# Designing a nanobody against a plasmid stabilization protein

The target is a plasmid stabilization protein from Candidatus Uhrbacteria.

Target sequence: MASRLAVAPLALRDTLAIARYIARDNPDAAVSFITALETTGHALAEMSEMGRRLAFQHPALHNVRHMRVSRAFSAYLIFYRPVHKGVEMIRVLHGARDFPSLFKTER

Starting nanobody binder, numbered sequentially along the chain: QVKLEESGGGLVQAGGSLRLSCAASERISNPLTMAWFRQAPGAEREFVAVIFWSGGSTYYADSVKGRFTISRDNAKVTVYLQMNNLKREDTAVYFCAVFSLSIEGGYYTFSRYWGQGTQVTVSS

This is the structural model for those sequences.
Amino acid sequence: MASRLAVAPLALRDTLAIARYIARDNPDAAVSFITALETTGHALAEMSEMGRRLAFQHPALHNVRHMRVSRAFSAYLIFYRPVHKGVEMIRVLHGARDFPSLFKTER
Amino acid sequence: QVKLEESGGGLVQAGGSLRLSCAASERISNPLTMAWFRQAPGAEREFVAVIFWSGGSTYYADSVKGRFTISRDNAKVTVYLQMNNLKREDTAVYFCAVFSLSIEGGYYTFSRYWGQGTQVTVSS
Repeated sequence: MASRLAVAPLALRDTLAIARYIARDNPDAAVSFITALETTGHALAEMSEMGRRLAFQHPALHNVRHMRVSRAFSAYLIFYRPVHKGVEMIRVLHGARDFPSLFKTER
Repeated sequence: QVKLEESGGGLVQAGGSLRLSCAASERISNPLTMAWFRQAPGAEREFVAVIFWSGGSTYYADSVKGRFTISRDNAKVTVYLQMNNLKREDTAVYFCAVFSLSIEGGYYTFSRYWGQGTQVTVSS
């Protein structure tokens, strides 16, 4: 039985925005990015512990993990959480972003 | 059970034209991108063209830019590749791929469909 790879609306929007951005200069890479993202997502669905935990104190985000996209796209991170028999991608972001600020709660 | 079927391939003289079609066996809802790839004998599969369904933006490999046009049918999920001024190096099996969004068990997910390929042979 195949593990579930669910995609939240923001993760879909992230994916399309990144793919369009890449396509402006390298359309082959844009199609490859979508493939790499899907492949990495399915690997996470099979082994949800592969990614690193986010050290947040916010209850809604405590189960969030992240993992680099495979192959040539390791500058991008999949943010995800476990769900029944799989994972849900919640965001896809470039690794140069300030992740603590994007998910930060009051400290 | 969605399947993609390419058609329109065949033998054509250099300088000629062909139009490839890729149709789904049943409706694909929410397509995101549709693309063509090709594979010549003894070579790795290479990208040819892609269309982003929303907005209709199109992009091409450098080797086909200006000669090939990817397009789609708004009424159904069908993608076309118009190939003009064909060259011997365009000889290959051409594959289409559709990347879509589907709903399974209350969740959105990615679905990818591939065709079986159609042969294009360009003679001198």

Every structure and binding outcome here comes from computation, and none has been measured.

## CDR3 and the target's strand

How does Y107V rate as a replacement in the starting binder?

Result: Most likely harmful to predicted binding. Tyr107, in the binder's CDR3 loop, lies against Arg4 and Ala6 on a target strand. With valine there, no reliable complex is modelled. The short, branched side chain probably cannot cover the surface that the ring does. The starting sequence remains the working design.

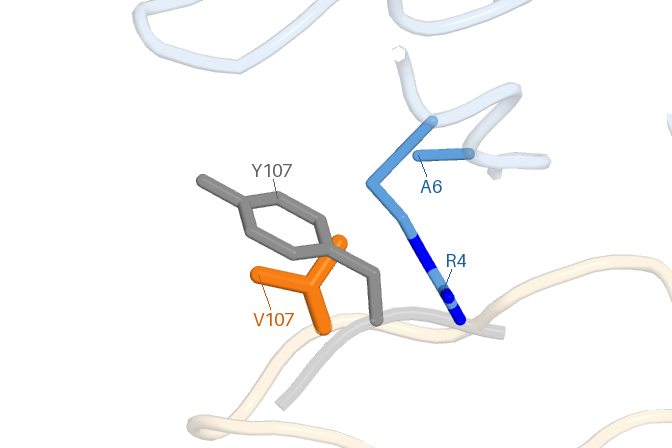
Y107V beside target Arg4 and Ala6, with the old side chain gray, the new one orange and target residues blue. The close-ups each come from a single predicted structure, whose polar contacts are dashed; some don't hold up in repeat predictions, and the text doesn't count them.

Is F99L+Y107I+R112K harmful or helpful to the complex?

Result: Harmful, by prediction. Besides Tyr107, this changes CDR3's Phe99, which rests on target Ile34, and Arg112, which hydrogen-bonds to target Thr35 and forms a salt bridge with Glu38. The charge is kept and both rings become smaller hydrophobic groups, yet the binder's placement turns uncertain. No single replacement can be blamed.

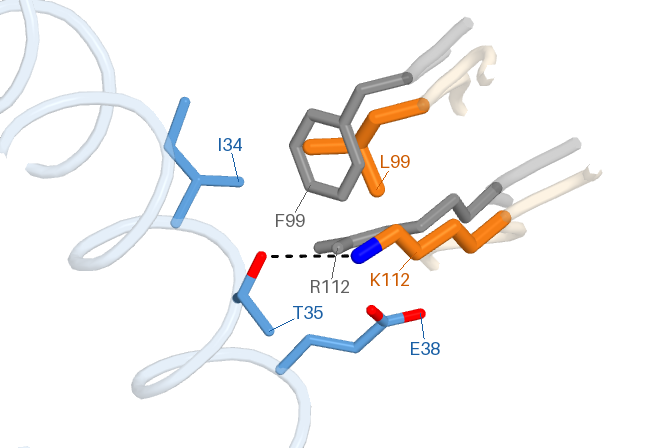
R112K and F99L near target Ile34, Thr35 and Glu38.

Does Y108P give the target a stronger partner than the working design?

Result: No, a weaker one is predicted. The backbone of binder Tyr108 hydrogen-bonds to that of target Val7, and the variant yields no dependable pose. Proline restricts backbone geometry, which this particular design may tolerate poorly.

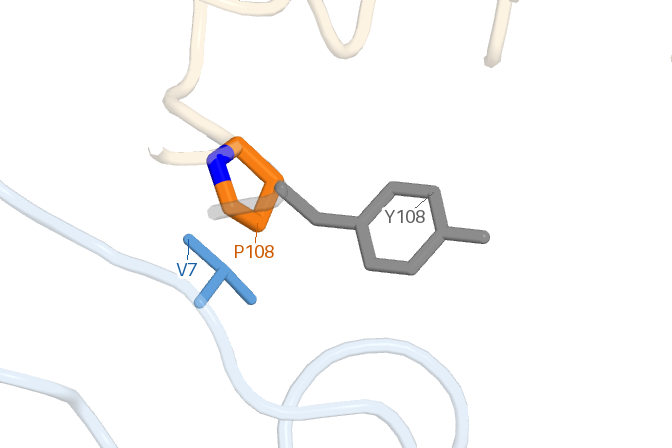
Y108P beside target Val7.

With S54D+Y108R+R112L, does the binder become less sticky toward the target?

Result: Yes, less sticky in the model. Binder Ser54, in CDR2, has a backbone hydrogen bond to target Arg20, while positions 108 and 112 hold target Val7 and Glu38. Leucine cannot form a salt bridge, but with several changes and no trustworthy structure, the cause stays open.

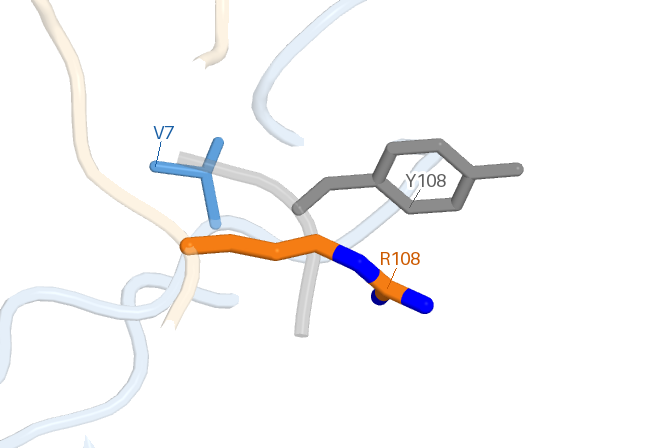
Y108R beside target Val7.

## The binder against the target's helices

Does S54D alone bind more tightly than the working design?

Result: No, it is predicted to bind less tightly. An acid near target Arg20 looks attractive, but the existing bond uses the binder's backbone, and a nearby charge need not point the right way to pair. The variant has no clear pose, so its contacts cannot explain the loss.

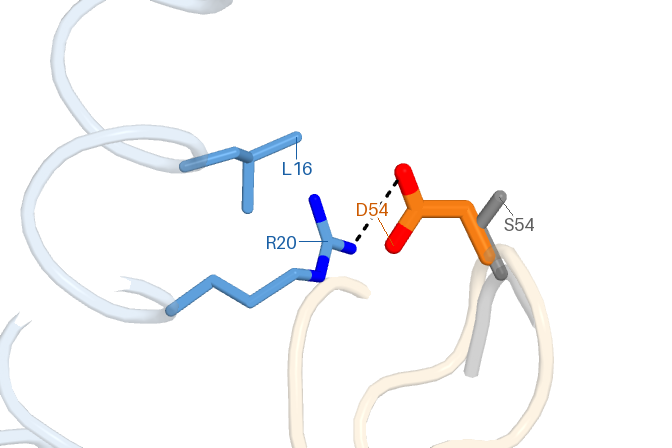
S54D near target Leu16 and Arg20.

Is the binder improved by T33R?

Result: It appears not; predicted binding worsens. Thr33, in CDR1, only grazes target Ile34, and with arginine the complex is no longer modelled with confidence. A long, charged side chain may be hard to fit beside this hydrophobic patch.

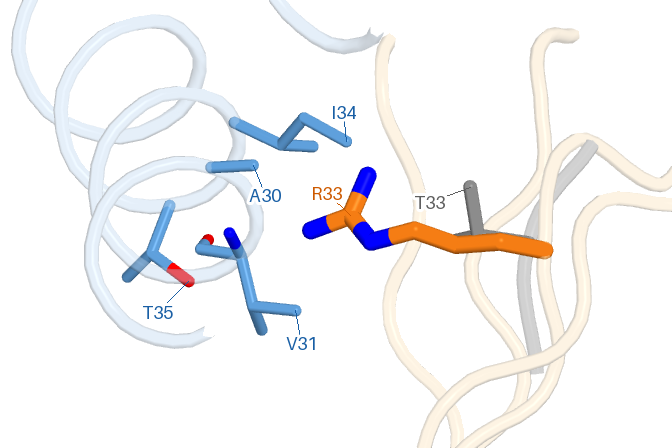
T33R laid onto the earlier design's pose, near target Ala30, Val31, Ile34 and Thr35.

How does F99Q rate as a modification to the binder?

Result: Most likely beneficial, with a large predicted gain. Binder Phe99 simply leans on target Ile34. Glutamine keeps that packing and adds hydrogen bonds to target Thr35 and the backbone of Val31. Its amide seems to satisfy polar groups that a phenyl ring cannot, so a site that looks hydrophobic can reward a polar tip. F99Q is carried into the working design.

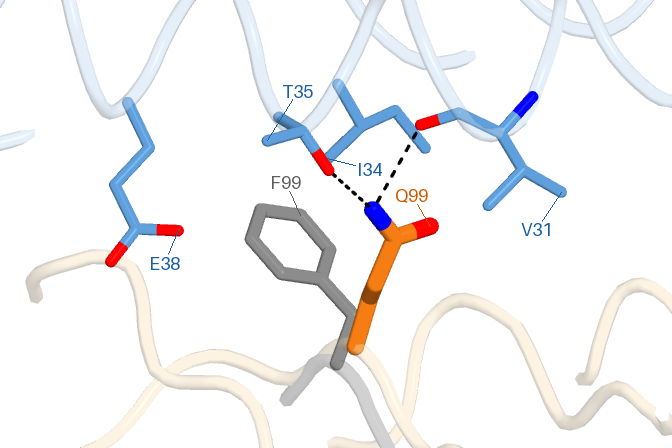
F99Q among target Val31, Ile34, Thr35 and Glu38.

Is Y59K harmful or helpful to the complex?

Result: Harmful, as computed. CDR2's Tyr59 covers target Ala23 and Pro27, whereas lysine reaches only Pro27. Elsewhere, binder Phe52 picks up target Ala30 and binder Leu32 lets go of target Leu12. A thin, flexible chain is probably a poor substitute for a broad ring on this surface.

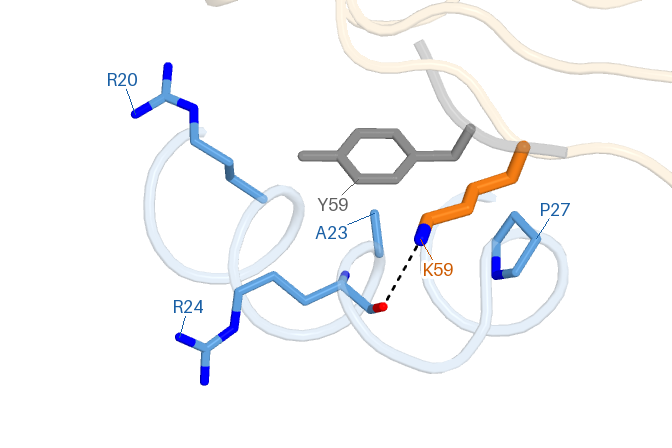
Y59K near target Arg20, Ala23, Arg24 and Pro27.

Does Y59M+Q99Y+R112Y give the target a stronger partner than the working design?

Result: No, a far weaker one is predicted. The binder gives up the ring over target Pro27, the amide bonded to target Val31 and Thr35, and the charge paired with target Glu38. No credible pose emerges, and the damage cannot be divided among the replacements.

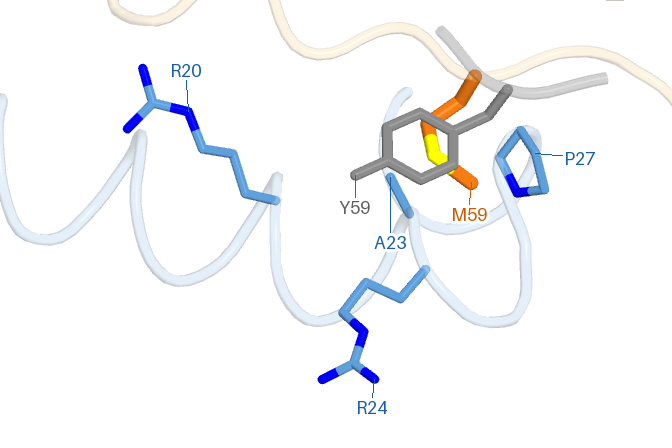
Y59M near target Arg20, Ala23, Arg24 and Pro27.

## CDR3 and the edge of CDR1

With Y108P, now alongside Gln99, does the binder become less sticky?

Result: No, it is predicted to be about equally sticky. Binder Pro108 keeps the backbone bond to target Val7, presumably through its carbonyl, since proline has no amide hydrogen to donate. Binder Leu101 also gains contact with Val7. The same replacement hurt the starting design, so Gln99 may anchor the complex well enough to absorb it. The working design keeps Tyr108.

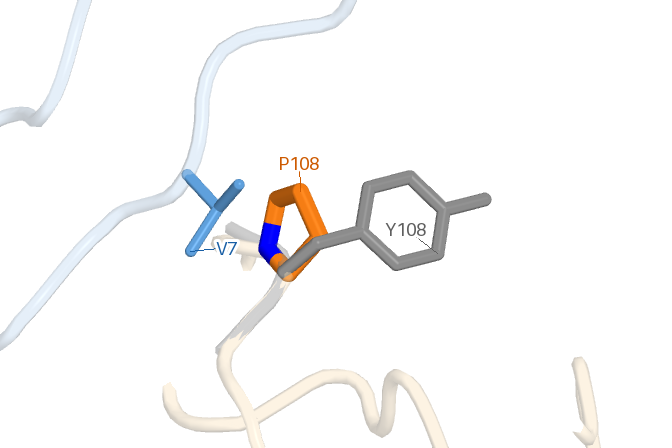
Y108P next to target Val7.

Does N30I bind more tightly than the working design?

Result: Yes, more tightly by prediction. Neither asparagine nor isoleucine at this CDR1 position makes a lasting contact with the target in this comparison, so contacts do not explain the gain. An effect on the loop's shape is one possibility. N30I joins the working design.

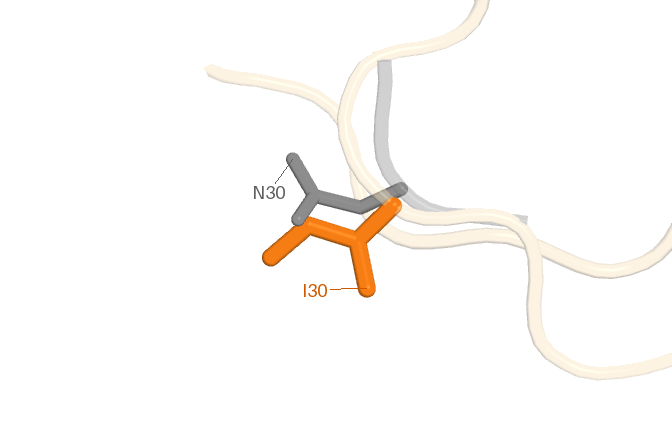
N30I, with no target residue close enough to be drawn.

Is the binder improved by Y107W?

Result: It appears not; modelled binding worsens. Binder Tyr107 now lies along target Arg4, Leu5 and Ala6, and tryptophan keeps Arg4 and Ala6 but loses Leu5. Since valine also fared worse, the site seems to favor tyrosine's particular shape over either more or less bulk.

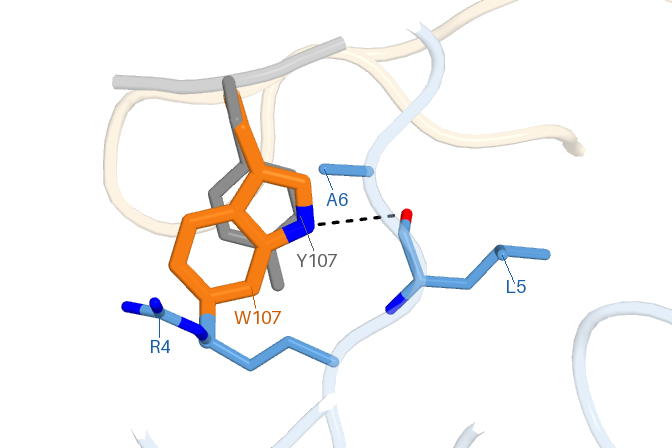
Y107W beside target Arg4, Leu5 and Ala6.

How does R112H rate as a replacement?

Result: Most likely neutral for predicted binding. Binder Arg112 forms a salt bridge with target Glu38, while histidine hydrogen-bonds to that glutamate and rests against it. A full positive charge appears dispensable when another suitable polar contact takes over. The working design retains arginine.

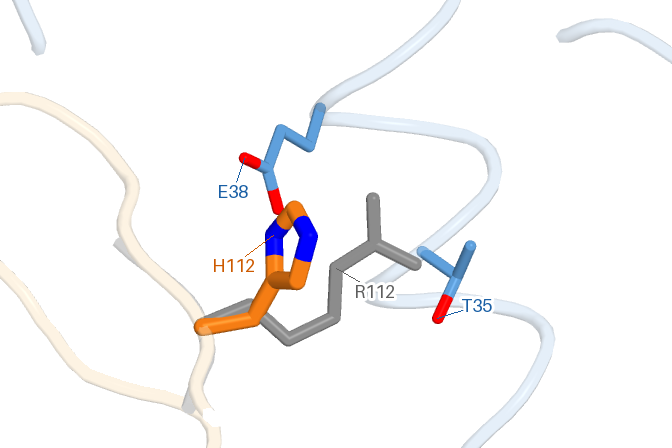
R112H near target Thr35 and Glu38.

## CDR2 and CDR3 across the binding face

Is F52R+Y108P+T109V harmful or helpful to the complex?

Result: Very harmful, by prediction, and no reliable pose remains. CDR2's Phe52 sits on target Ala19, Arg20 and Ala23, so arginine there would bring like charges together. CDR3's Thr109 hydrogen-bonds to the backbone of target Leu5, and valine has a similar shape without the hydroxyl. Y108P was tolerated alongside Gln99, which casts suspicion on the other two without separating them.

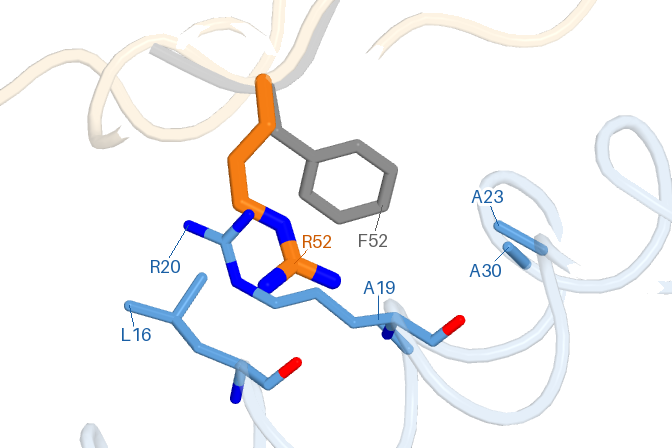
F52R laid onto the earlier design's pose, near target Leu16, Ala19, Arg20, Ala23 and Ala30.

Does G55D+Q99Y+F110I give the target a stronger partner than the working design?

Result: No, a much weaker one is expected. In CDR2, Asp55 makes a salt bridge with target Arg20, which glycine only brushed, but binder Ser54 loses its bond to that arginine. Binder Tyr99 touches target Val31, Ile34 and Thr35 and still bonds to Thr35, yet lacks the hydrogen bond to Val31's backbone.

CDR3's Phe110 spans target Val7, Leu37, Glu38 and Met89, whereas isoleucine reaches only Val7. Binder Tyr107 also trades target Leu5 for Val83. The losses plausibly outweigh the new salt bridge, though none is tested alone.

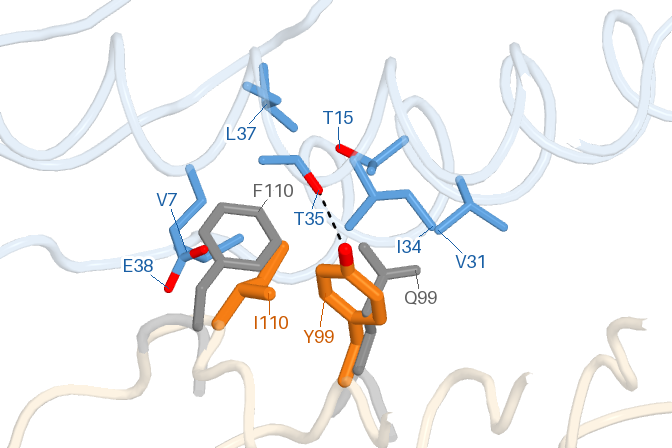
F110I and Q99Y near target Val7, Val31, Ile34, Thr35, Leu37 and Glu38.

With L101M, does the binder become less sticky?

Result: No, about equally sticky in the model. Leucine and methionine at this CDR3 position both nestle against target Val7 and Leu12. Binder Phe110 gains target Leu5 and Ile34, while binder Tyr107 loses Leu5. Either medium-sized hydrophobic chain seems to serve, and Leu101 stays.

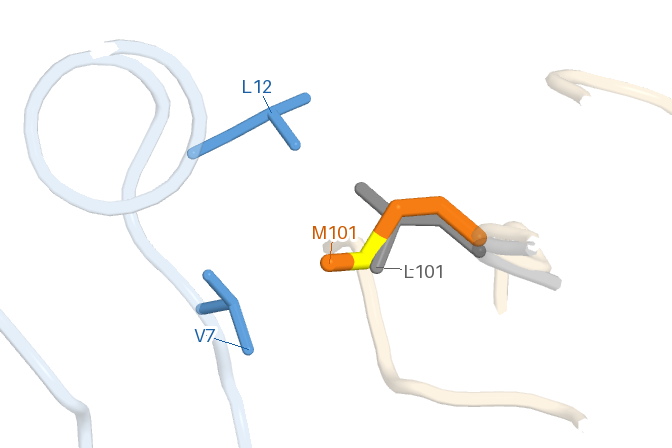
L101M beside target Val7 and Leu12.

Does Y59V bind more tightly than the working design?

Result: No, far less tightly by prediction. Binder Tyr59 stretches across target Ala23, Arg24 and Pro27, and with valine the binder finds no convincing placement. Taken with the lysine result, this suggests that the ring's reach and flat face matter, and that hydrophobicity alone is insufficient.

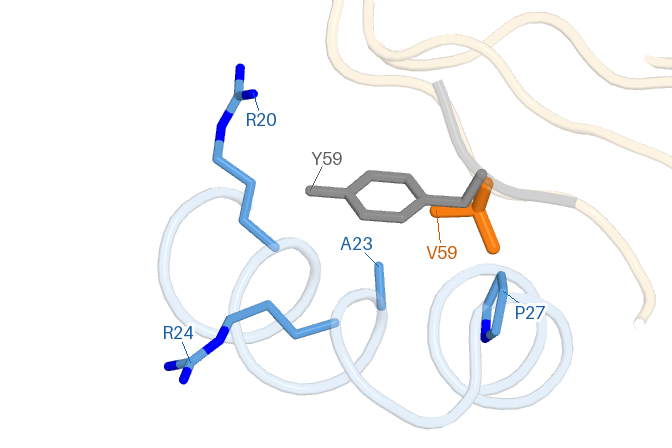
Y59V laid onto the earlier design's pose, near target Arg20, Ala23, Arg24 and Pro27.

Is the binder improved by P31I+S54E+S57D?

Result: It appears so; predicted binding strengthens. In CDR2, Ser57 hardly reaches target Arg20, but aspartate packs against it and forms a salt bridge. Binder Glu54 preserves the backbone bond to Arg20. CDR1 position 31 has no persistent target contact before or after, and binder Leu32 loses target Leu12. The salt bridge is a plausible source of the gain, but no variant isolates it. All three replacements enter the working design.

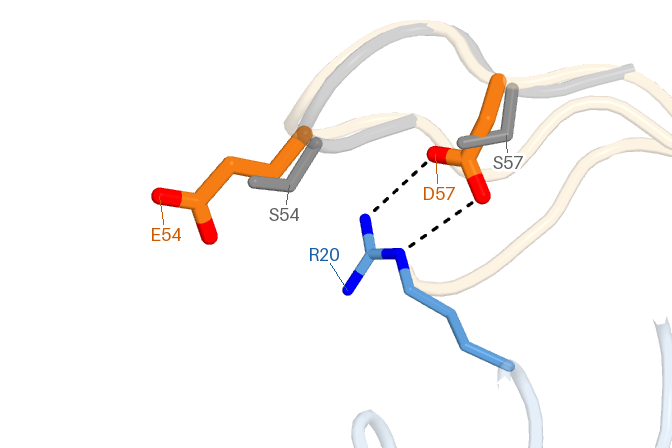
S54E and S57D beside target Arg20.

How does T109M+F110S+R112Y rate as a modification?

Result: Most likely harmful, with a large predicted loss. Binder Met109 only skims target Leu5, giving up threonine's hydrogen bond. Binder Ser110 bonds to and touches target Glu38 but abandons phenylalanine's packing on Leu5, Val7, Leu37 and Met89. Binder Tyr112 loses the salt bridge and just brushes target Val31 and Thr35.

Binder Tyr108 gains packing on target Val7, while Leu101 and Tyr107 lose target Val7 and Leu5, respectively. CDR3's hold seems to loosen broadly, and the blame cannot be assigned to one replacement.

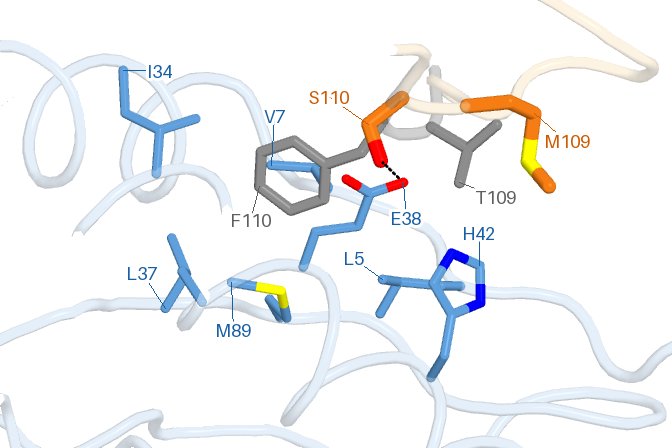
F110S and T109M near target Leu5, Val7, Ile34, Leu37, Glu38 and Met89.

## The interface as a whole

The best design overall carries N30I+P31I+S54E+S57D+F99Q. It is predicted to bind far better than the start, with a confidently modelled interface.

Final sequence: QVKLEESGGGLVQAGGSLRLSCAASERISIILTMAWFRQAPGAEREFVAVIFWEGGDTYYADSVKGRFTISRDNAKVTVYLQMNNLKREDTAVYFCAVQSLSIEGGYYTFSRYWGQGTQVTVSS

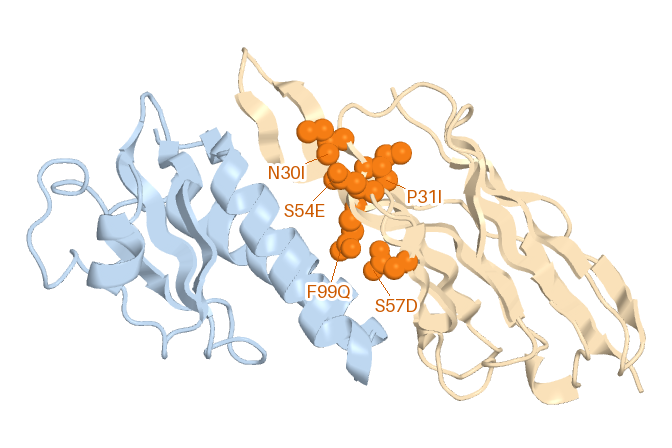
The final complex, with the target pale blue, the binder pale orange and the side chains that differ from the start as orange spheres.

What does this target want from a binder? Along the target's strand from Arg4 to Val7, the predictions favor tyrosine at binder position 107, a backbone bond from 108, and a medium hydrophobic chain at 101. They also support keeping Thr109's hydrogen bond and Phe110's broad packing, although those two are only changed in combinations.

On the target's helices, the clearest predicted gain comes from glutamine at binder position 99, which combines packing on target Ile34 with hydrogen bonds to Val31 and Thr35. Binder Tyr59 and Phe52 cover the surface from target Ala19 to Pro27, and framework residues Phe37, Phe47 and Val50 rest on target Pro27, Asp28 and Val31. Target Glu38 accepts arginine or histidine at binder position 112. Near target Arg20, the favored binder has Asp57 and Glu54, introduced together with Ile31. Isoleucine is also preferred at binder position 30, and in the final model it touches target Leu12.

The predictions argue against replacing the binder's tyrosines at 59 and 107, crowding position 33 with arginine, or assuming that any acid near target Arg20 will help. They favor designs that add polar bonds while keeping the packing beneath them.